Engineer: The target is an mRNA interferase from Holophagaceae: MTSDFQKCSRGEIWLLDWNPRRGSEQGGFRPGLIIQSDLGNHAEGARTTVVVPLTTQGRAYAFYVPIPKGKENGLPADSWANATQIFTVDKSRLTKRLGKATPVQMKALAEALSAVLDF

The starting design is this minibinder: MSPIEQAIEKLKREGFSPEKIEEVVKDLKKMQKAKSDEEISEKLAELRKKYPNAKIRKVITQFALALQLQ

In silico complex, binder last:
């Protein structure tokens, strides 16, 4: 068993196991972008984090934030963060750290989330 | 209430001057004339450069969302 408590930080892109524990032969391993604050991510005993999924099926919508493939983010293809989909996940679903979004991308995502959620 | 009226209300609630509100509304009306979701997003990107204020950017983004969800 690998660790149940992966160390993760806001802005990191991880490959997540989105499956309901049926195995992984069909795929369900997809990237997610961590949006939870590090005060929460690094809190003693914290078992969960908050992510936004990345998709390669992006469209020209205000709530899709582009995250092009780049050496620092480890993405296999140009992707988009879907600001309408926000998930609390158990850290055991974080299987592999791919890299990080840039500060500009994180700011764009924060603005999209704020607009979607009316904060 | 129309999307334009909602934008005006939000900007008034945030305390922006009538002159600034009129400027933003003029730009929103231009965005409203867009013929596709792609055109709306291009205009949104343009306006986000024009308006650095976060509260104005939020209203502009919400307006674009409303147009794209229709």
């Amino acid at each position: 068993m690998t660790s149940d408590f992966q160390k993760c930080s806001r802005g990191e892109i991880w490959l997540l196991d989105w499956n309901p524990r049926r195995g992984s032969e069909q795929g369900g391993f997809r990237p997610g972008l961590i949006i939870q604050s590090d005060l929460g991510n690094h809190a003693e005993g914290a078992r969960t984090t908050v992510v936004v999924p990345l998709t390669t099926q992006g469209r020209a919508y205000a709530f899709y934030v582009p995250i092009p493939k780049g050496k620092e983010n480890g993405l296999p293809a140009d992707s988009w963060a879907n600001a309408t989909q926000i998930f609390t996940v158990d850290k055991s679903r974080l299987t592999k750290r791919l890299g990080k979004a840039t500060p500009v991308q994180m700011k764009a995502l924060a603005e999209a989330l704020s607009a979607v959620l009316d904060f | 209430m129309s999307p334009i009226e909602q934008a005006i209300e939000k900007l008034k609630r945030e305390g922006f001057s009538p002159e600034k509100i009129e400027e933003v509304v003029k730009d929103l009306k231009k965005m409203q004339k867009a013929k596709s979701d792609e055109e709306i997003s291009e205009k949104l990107a343009e306006l986000r450069k024009k308006y650095p204020n976060a509260k104005i950017r939020k209203v502009i983004t919400q307006f674009a969302l409303a147009l794209q969800l229709q």

How does it sit?

Analyst: Helices 3 and 4 of the binder face the target. Asp37, Glu38, Ser41, Leu44, Leu65 and Gln68 gather around the target's Ala60–Phe63 loop. Arg48, Arg57, Lys58, Thr61 and Gln62 meet the target's last helix and tail, from Glu111 to Phe119. All structures and binding effects here are computed rather than measured, and may be mistaken.

Engineer: The first candidate is Asp37Asn. In helix 3, Asp37 rests against the target's Tyr61. What happens?

Analyst: Predicted affinity rises, making this the running best. Asn37 lies against Ala60, and the binder's Leu69 picks up Tyr61, although Ser41 loses its packing with Ala60. A neutral amide may be easier than a carboxylate to place beside this uncharged stretch of loop.

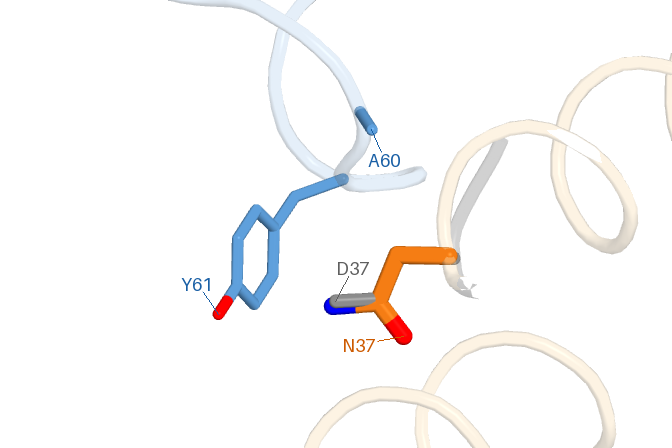
Asp37Asn beside target Ala60 and Tyr61, with the old side chain gray, the new one orange and target residues blue. In every panel, a dashed line is a polar contact in that particular model; the discussion ignores those that don't recur across predictions.

Engineer: What about Arg48Pro? That helix 3 arginine forms a salt bridge with the target's Glu111.

Analyst: The replacement is predicted to be neutral, so Arg48 stays. Proline makes no lasting contact with the target. The bridge appears dispensable, perhaps because the binder's Arg57 also pairs with Glu111.

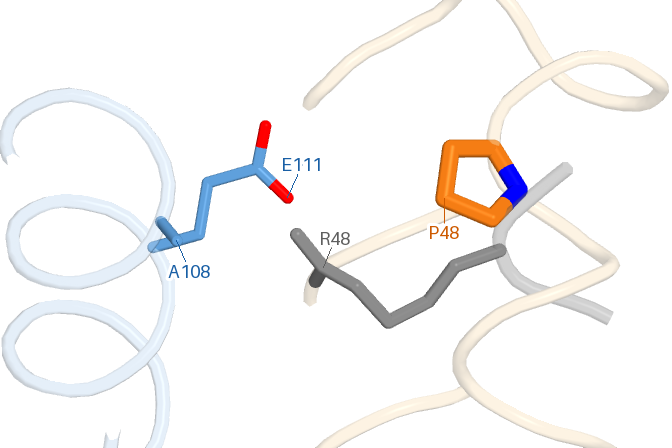
Arg48Pro with target Ala108 and Glu111.

Engineer: Suppose Arg48Val comes with Lys58Tyr. Arg48 has that bridge, while Lys58, in helix 4, lies along the target's Ser114 and Ala115, pairs with Asp118 and hydrogen-bonds to the Phe119 backbone.

Analyst: This is a far poorer predicted binder, with no reliable placement on the target. Since Arg48 could be spared before, I suspect a ring crowds the target helix at position 58, but the effects aren't separated.

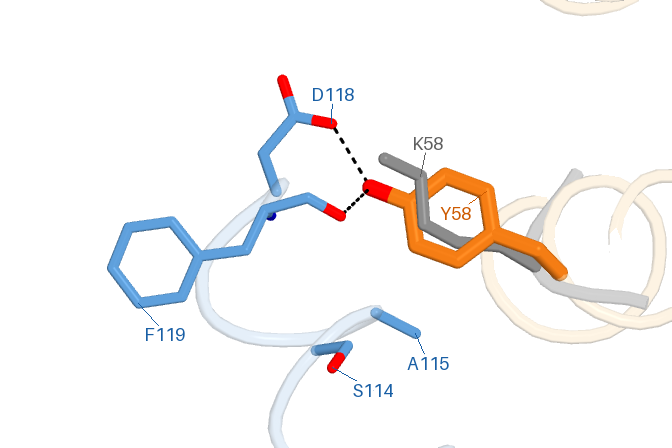
Lys58Tyr with target Ser114, Ala115, Asp118 and Phe119.

Engineer: Next come Leu65Asn and Gln68Leu, in helix 4. Leu65 contacts the target's Ala62 and Phe63. Gln68 touches Tyr61 and hydrogen-bonds to the backbone of Ala60 and Ala62.

Analyst: Predicted affinity falls sharply, and the binding mode becomes uncertain. Asparagine brings polarity to a hydrophobic patch, while leucine cannot hydrogen-bond to the loop's backbone. Either mismatch could be responsible.

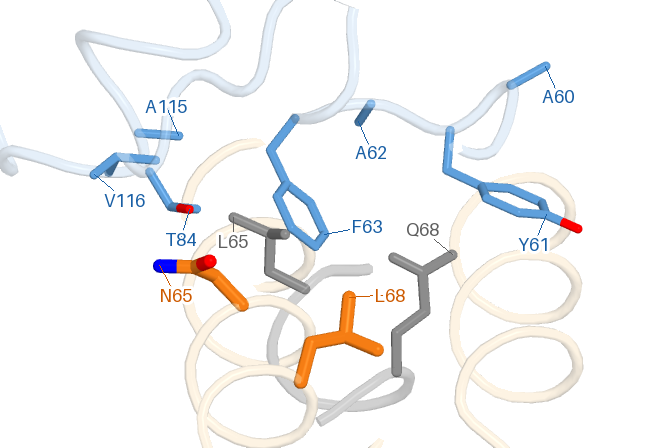
Leu65Asn and Gln68Leu near target Ala60, Tyr61, Ala62 and Phe63.

Engineer: How do Arg57Trp and Thr61Ile fare? Both are in helix 4, where Arg57 pairs with the target's Glu111 and Thr61 touches Ala115.

Analyst: Together they are predicted to stabilize the complex, and both enter the running best. Trp57 lies against Glu111 and hydrogen-bonds to it. Ile61 spans Glu111 and Ala115, though the binder's Leu44 slips off Ala62. More nonpolar cover over the target helix may explain the gain, but neither replacement can claim it alone.

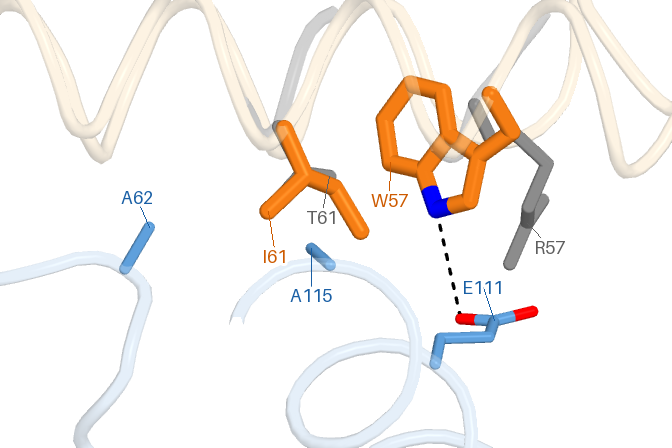
Thr61Ile and Arg57Trp with target Ala62, Glu111 and Ala115.

Engineer: And Ser41Tyr? This helix 3 serine now only grazes the target's Ala60, Tyr61 and Ala62.

Analyst: It is predicted to be strongly deleterious, and no convincing complex emerges. Light contact need not mean spare room: serine probably fits a narrow gap that cannot take an aromatic ring.

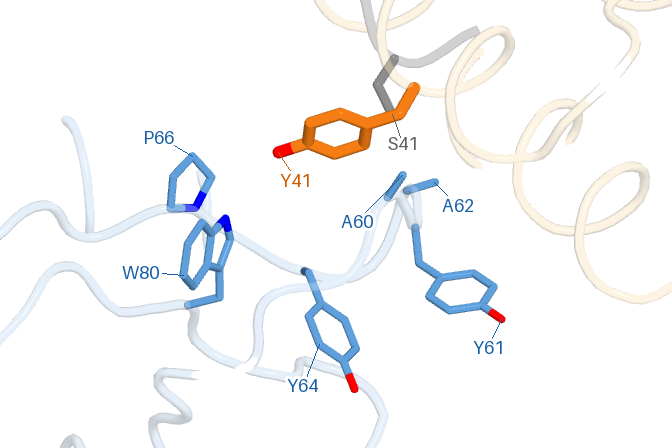
Ser41Tyr by target Ala60, Tyr61, Ala62 and their neighbors.

Engineer: Take Ser41Tyr with Leu69Phe, then. Ser41 skims the loop, and Leu69, near the end of helix 4, leans on the target's Tyr61.

Analyst: Again predicted affinity falls steeply, without a dependable pose. Tyr41 does that by itself, so this says little about phenylalanine at 69, beyond its offering no rescue.

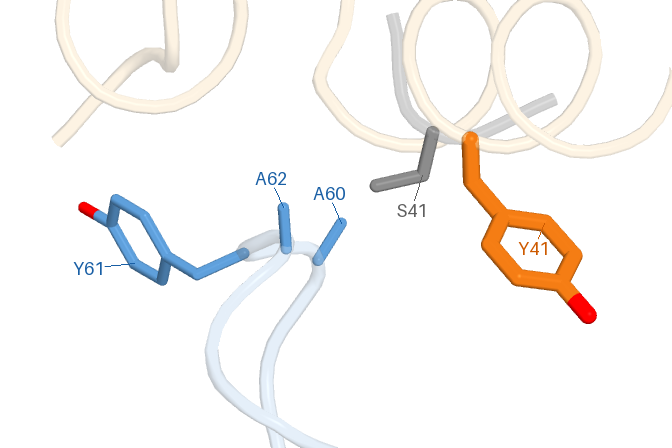
Ser41Tyr, laid onto the earlier design's pose, with target Ala60, Tyr61 and Ala62.

Engineer: What does Glu38Trp do? Glu38, in helix 3, sits against the target's Ala60.

Analyst: It is predicted to destabilize the complex greatly. Trp38 hardly reaches Ala60. The binder's Leu44 regains Ala62, but Lys58 loses its packing with Ser114, Leu65 with Ala62 and Leu69 with Tyr61. Such scattered changes suggest that the bulky indole shifts the whole binder.

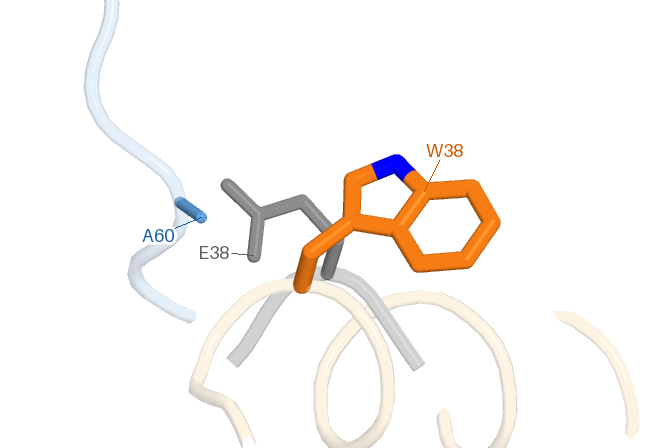
Glu38Trp next to target Ala60.

Engineer: Another candidate combines Glu14Arg and Ser41Tyr. Glu14, in helix 1, has no persistent target contact, and Ser41 brushes the loop.

Analyst: The result is a much poorer predicted binder whose position is unresolved. The tyrosine is enough to account for that, so the effect of the charge reversal at 14 remains unknown.

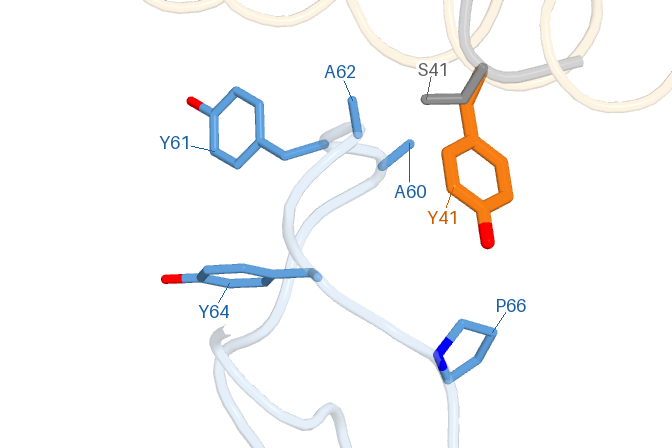
Ser41Tyr with target Ala60, Tyr61, Ala62, Tyr64 and Pro66.

Engineer: Now Trp57Arg with Lys58Val. Trp57 lies on the target's Glu111 and hydrogen-bonds to it. Lys58 still touches Ser114 and Ala115 and makes its polar links to Asp118 and Phe119.

Analyst: The pair is predicted to be beneficial and becomes the running best. The restored Arg57 rests on Glu111 and forms a salt bridge with it, despite the target's positive Lys107 nearby. Val58 nestles against Glu111, Ser114 and Ala115. The binder's Lys10 takes over pairing with Asp118, and Leu44 returns to Ala62. Plausibly, a compact nonpolar residue suits the helix surface while another lysine serves the acidic tail, though the replacements aren't isolated.

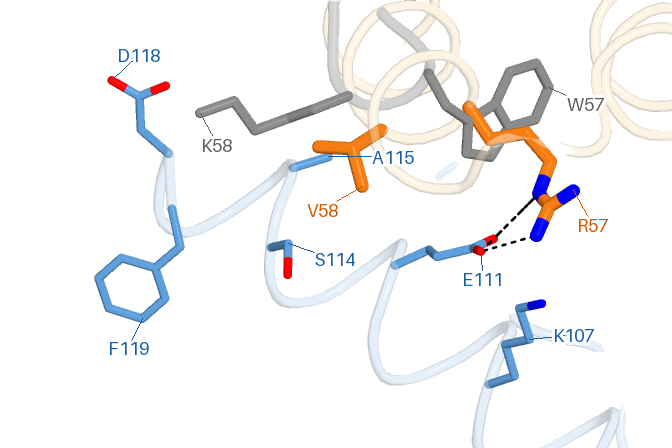
Lys58Val and Trp57Arg with target Lys107, Glu111, Ser114, Ala115, Asp118 and Phe119.

Engineer: What of Arg48Gln plus Ala54Asp? Arg48 pairs with the target's Glu111, which Ala54, in helix 4, just brushes.

Analyst: Predicted affinity falls. Gln48 keeps only marginal contact with Glu111. Asp54 gains a salt bridge to the target's Lys107 but also sits near the negative Glu111. Repulsion there, possibly compounded by losing the arginine, may outweigh the new bridge.

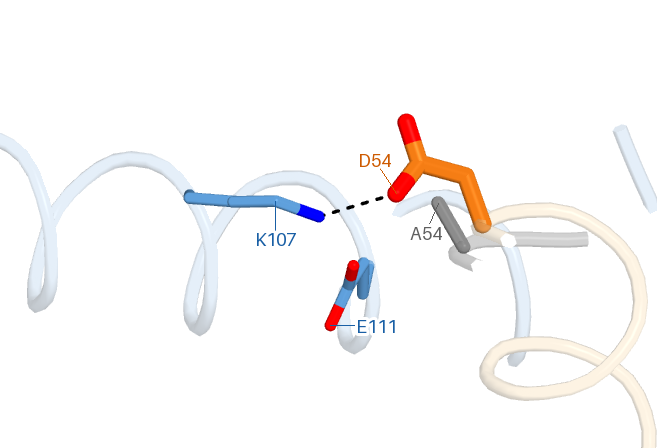
Ala54Asp with target Lys107 and Glu111.

Engineer: Consider Lys10Tyr. From helix 1, Lys10 pairs with the target's Asp118 and hydrogen-bonds to the Phe119 backbone.

Analyst: That is predicted to destabilize the complex severely. Tyr10 makes only glancing contact with Phe119, and a new contact between the binder's Arg48 and the target's Ala108 doesn't compensate. With valine at 58, the tail probably depends on Lys10 for a positive partner.

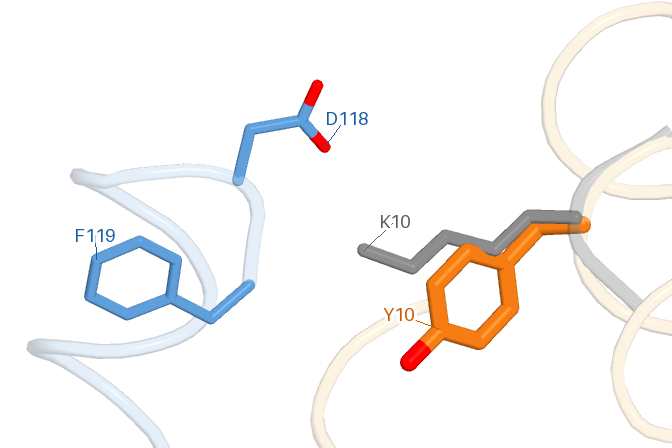
Lys10Tyr with target Asp118 and Phe119.

Engineer: How about Asn37Tyr and Arg57Lys? Asn37 touches the target's Ala60, and Arg57 lies against Glu111 in a salt bridge, near Lys107.

Analyst: They make a far poorer predicted binder. Tyr37 scarcely meets Ala60, whereas Lys57 keeps the same kinds of contact as arginine. That points tentatively to a poor fit of the ring at 37, but the contacts don't explain so large a drop.

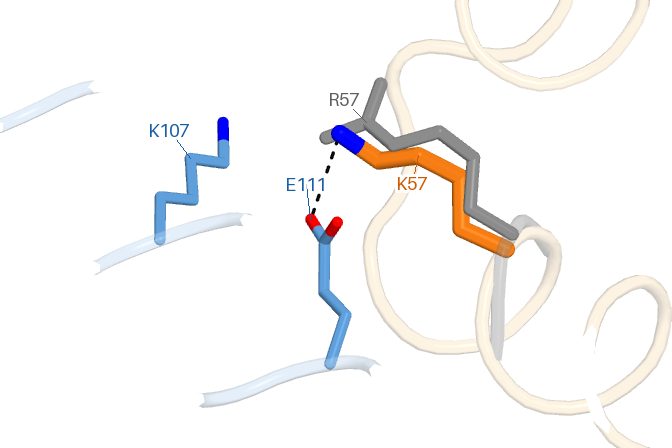
Arg57Lys with target Lys107 and Glu111.

Engineer: Then there is Asn37Glu with Ile61Leu. Asn37 is against the target's Ala60, and Ile61 covers Glu111 and Ala115.

Analyst: Predicted affinity falls a long way. Glu37 touches Ala60 and Tyr61, while the binder's Leu69 loses Tyr61. Leu61 keeps Glu111 but lets go of Ala115. Putting an acid back at 37 may undo the earlier gain, and leucine's different branching may fit the helix less closely.

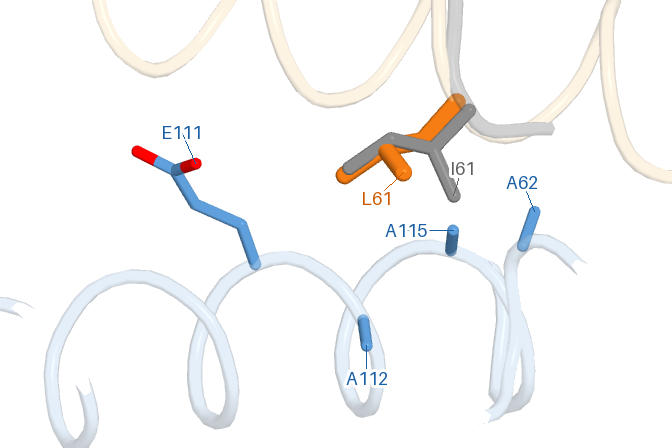
Ile61Leu with target Ala62, Glu111, Ala112 and Ala115.

Engineer: What follows from Val58Trp and Gln68Glu? Val58 contacts the target's Glu111, Ser114 and Ala115. Gln68 touches Tyr61 and has its hydrogen bonds to the loop's backbone.

Analyst: The combination is predicted to be highly deleterious, leaving no trustworthy pose. Tryptophan may be too large for the space valine fills. Glutamate lacks the amide that lets glutamine donate hydrogen bonds, so either could be at fault.

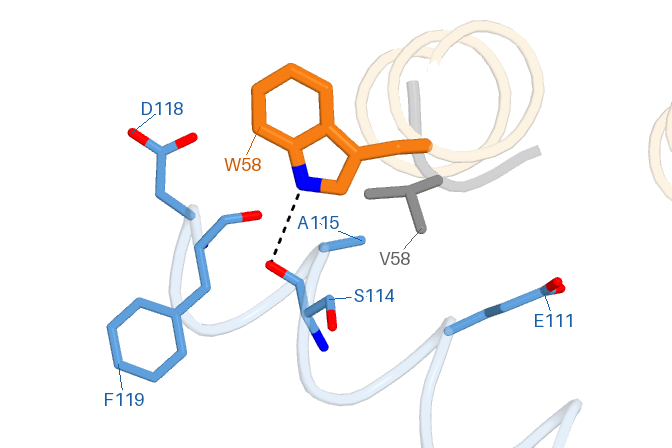
Val58Trp with target Glu111, Ser114, Ala115, Asp118 and Phe119.

Engineer: The next candidate has Ile60Leu and Gln62Tyr, in helix 4. Ile60 has no regular target contact. Gln62 touches the target's Ala115 and hydrogen-bonds to its backbone and to Asp118.

Analyst: This is a better predicted binder, and the running best takes both replacements. Leu60 stays out of the interface. Tyr62 lies against Ala115 without those hydrogen bonds, and the binder's Ile61 now also reaches the target's Ala62 and Ala112. Closer nonpolar packing may repay the lost bonds, though Leu60 could be contributing indirectly.

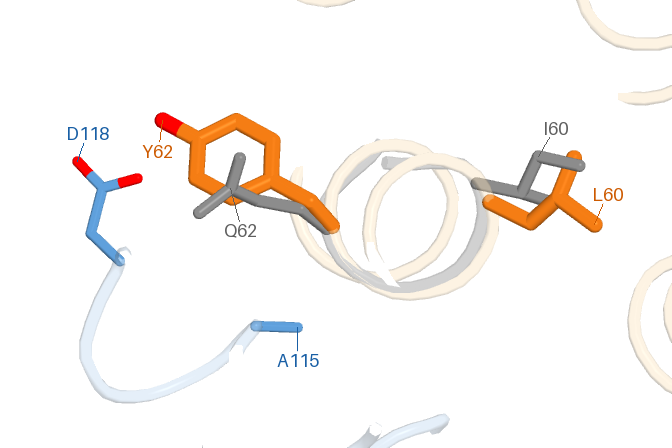
Gln62Tyr and Ile60Leu, with target Ala115 and Asp118.

Engineer: And Leu44Asp with Arg57Leu? Leu44, in helix 3, meets the target's Ala62, and Arg57 still rests on Glu111 and pairs with it.

Analyst: Predicted affinity falls drastically, and the binder finds no clear placement. Aspartate probably forces a charge into a nonpolar spot. Leucine at 57 also cannot offer Glu111 a polar bond, which arginine, lysine and tryptophan all can.

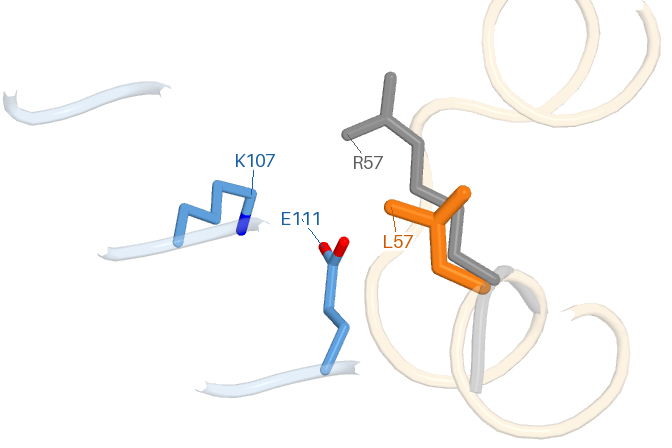
Arg57Leu, laid onto the earlier design's pose, with target Lys107 and Glu111.

Engineer: What if Ser41Tyr accompanies Ala54Pro? Ser41 now hydrogen-bonds to the backbone of the target's Ala60, and Ala54 sits against Glu111.

Analyst: They are predicted to destabilize the complex heavily, with no credible docking. Tyrosine probably crowds the loop as before and forfeits serine's hydrogen bond. Proline might disturb helix 4, but any such effect is masked.

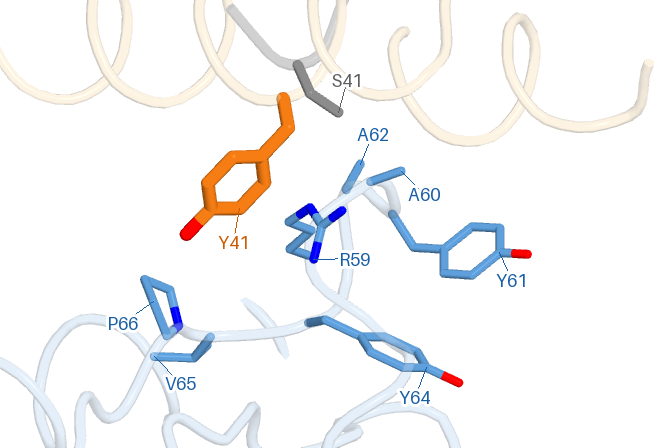
Ser41Tyr along the target loop from Arg59 to Pro66.

Engineer: Take Asn37Pro with Val58Lys. Asn37 touches the target's Ala60, and Val58 lies on Glu111, Ser114 and Ala115.

Analyst: This is a much poorer predicted binder, with its pose in doubt. Proline may distort the approach of helix 3 to the loop. Lysine was accommodated at 58 earlier, but might now compete with Lys10 for Asp118. The two effects can't be disentangled.

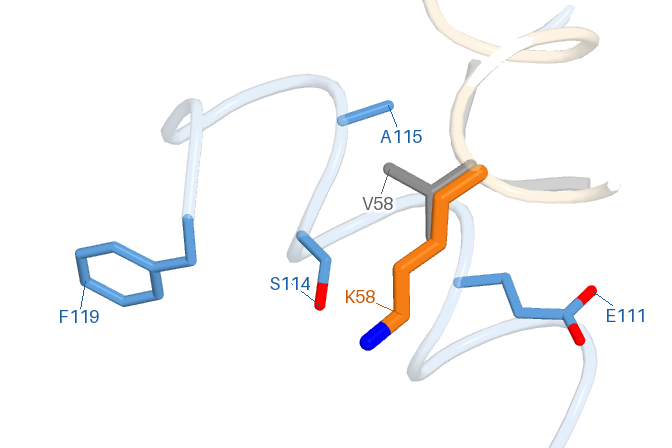
Val58Lys with target Glu111, Ser114, Ala115 and Phe119.

Engineer: Which design comes out best overall?

Analyst: The one carrying Asp37Asn, Lys58Val, Ile60Leu, Thr61Ile and Gln62Tyr, with position 57 back at arginine. Its predicted affinity is far above that of the start, and its interface is modelled with confidence. Its sequence is: MSPIEQAIEKLKREGFSPEKIEEVVKDLKKMQKAKSNEEISEKLAELRKKYPNAKIRVVLIYFALALQLQ

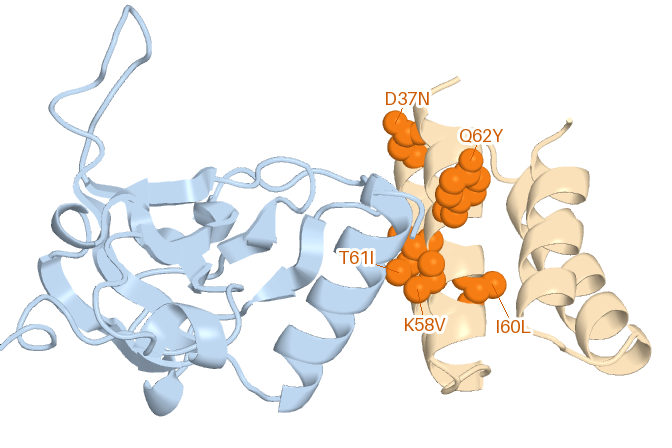
The whole final complex, with the target pale blue, the binder pale orange and side chains that differ from the start as orange spheres.

Engineer: So what does this target want from a binder?

Analyst: Along the target's last helix, the predictions favor close nonpolar packing around Ala115, from the binder's compact Val58, branched Ile61 and aromatic Tyr62. They favor polar partners for the acids on either side: Arg57 for Glu111 and Lys10 for Asp118. Arg48's bridge seems optional.

At the target's Ala60–Phe63 loop, they favor neutral Asn37, small Ser41 and Glu38 over bulkier choices. The best design also keeps leucines at 44, 65 and 69 against the loop's side chains, and Gln68's amide for its backbone.

The clearest things to avoid are tyrosine at 41, tryptophan at 38 and tyrosine in place of Lys10. Less certainly, because these came in pairs, the predictions disfavor rings at 37 or 58, acids at 37, 44, 54 or 68, asparagine at 65, and leucine at 57, 61 or 68.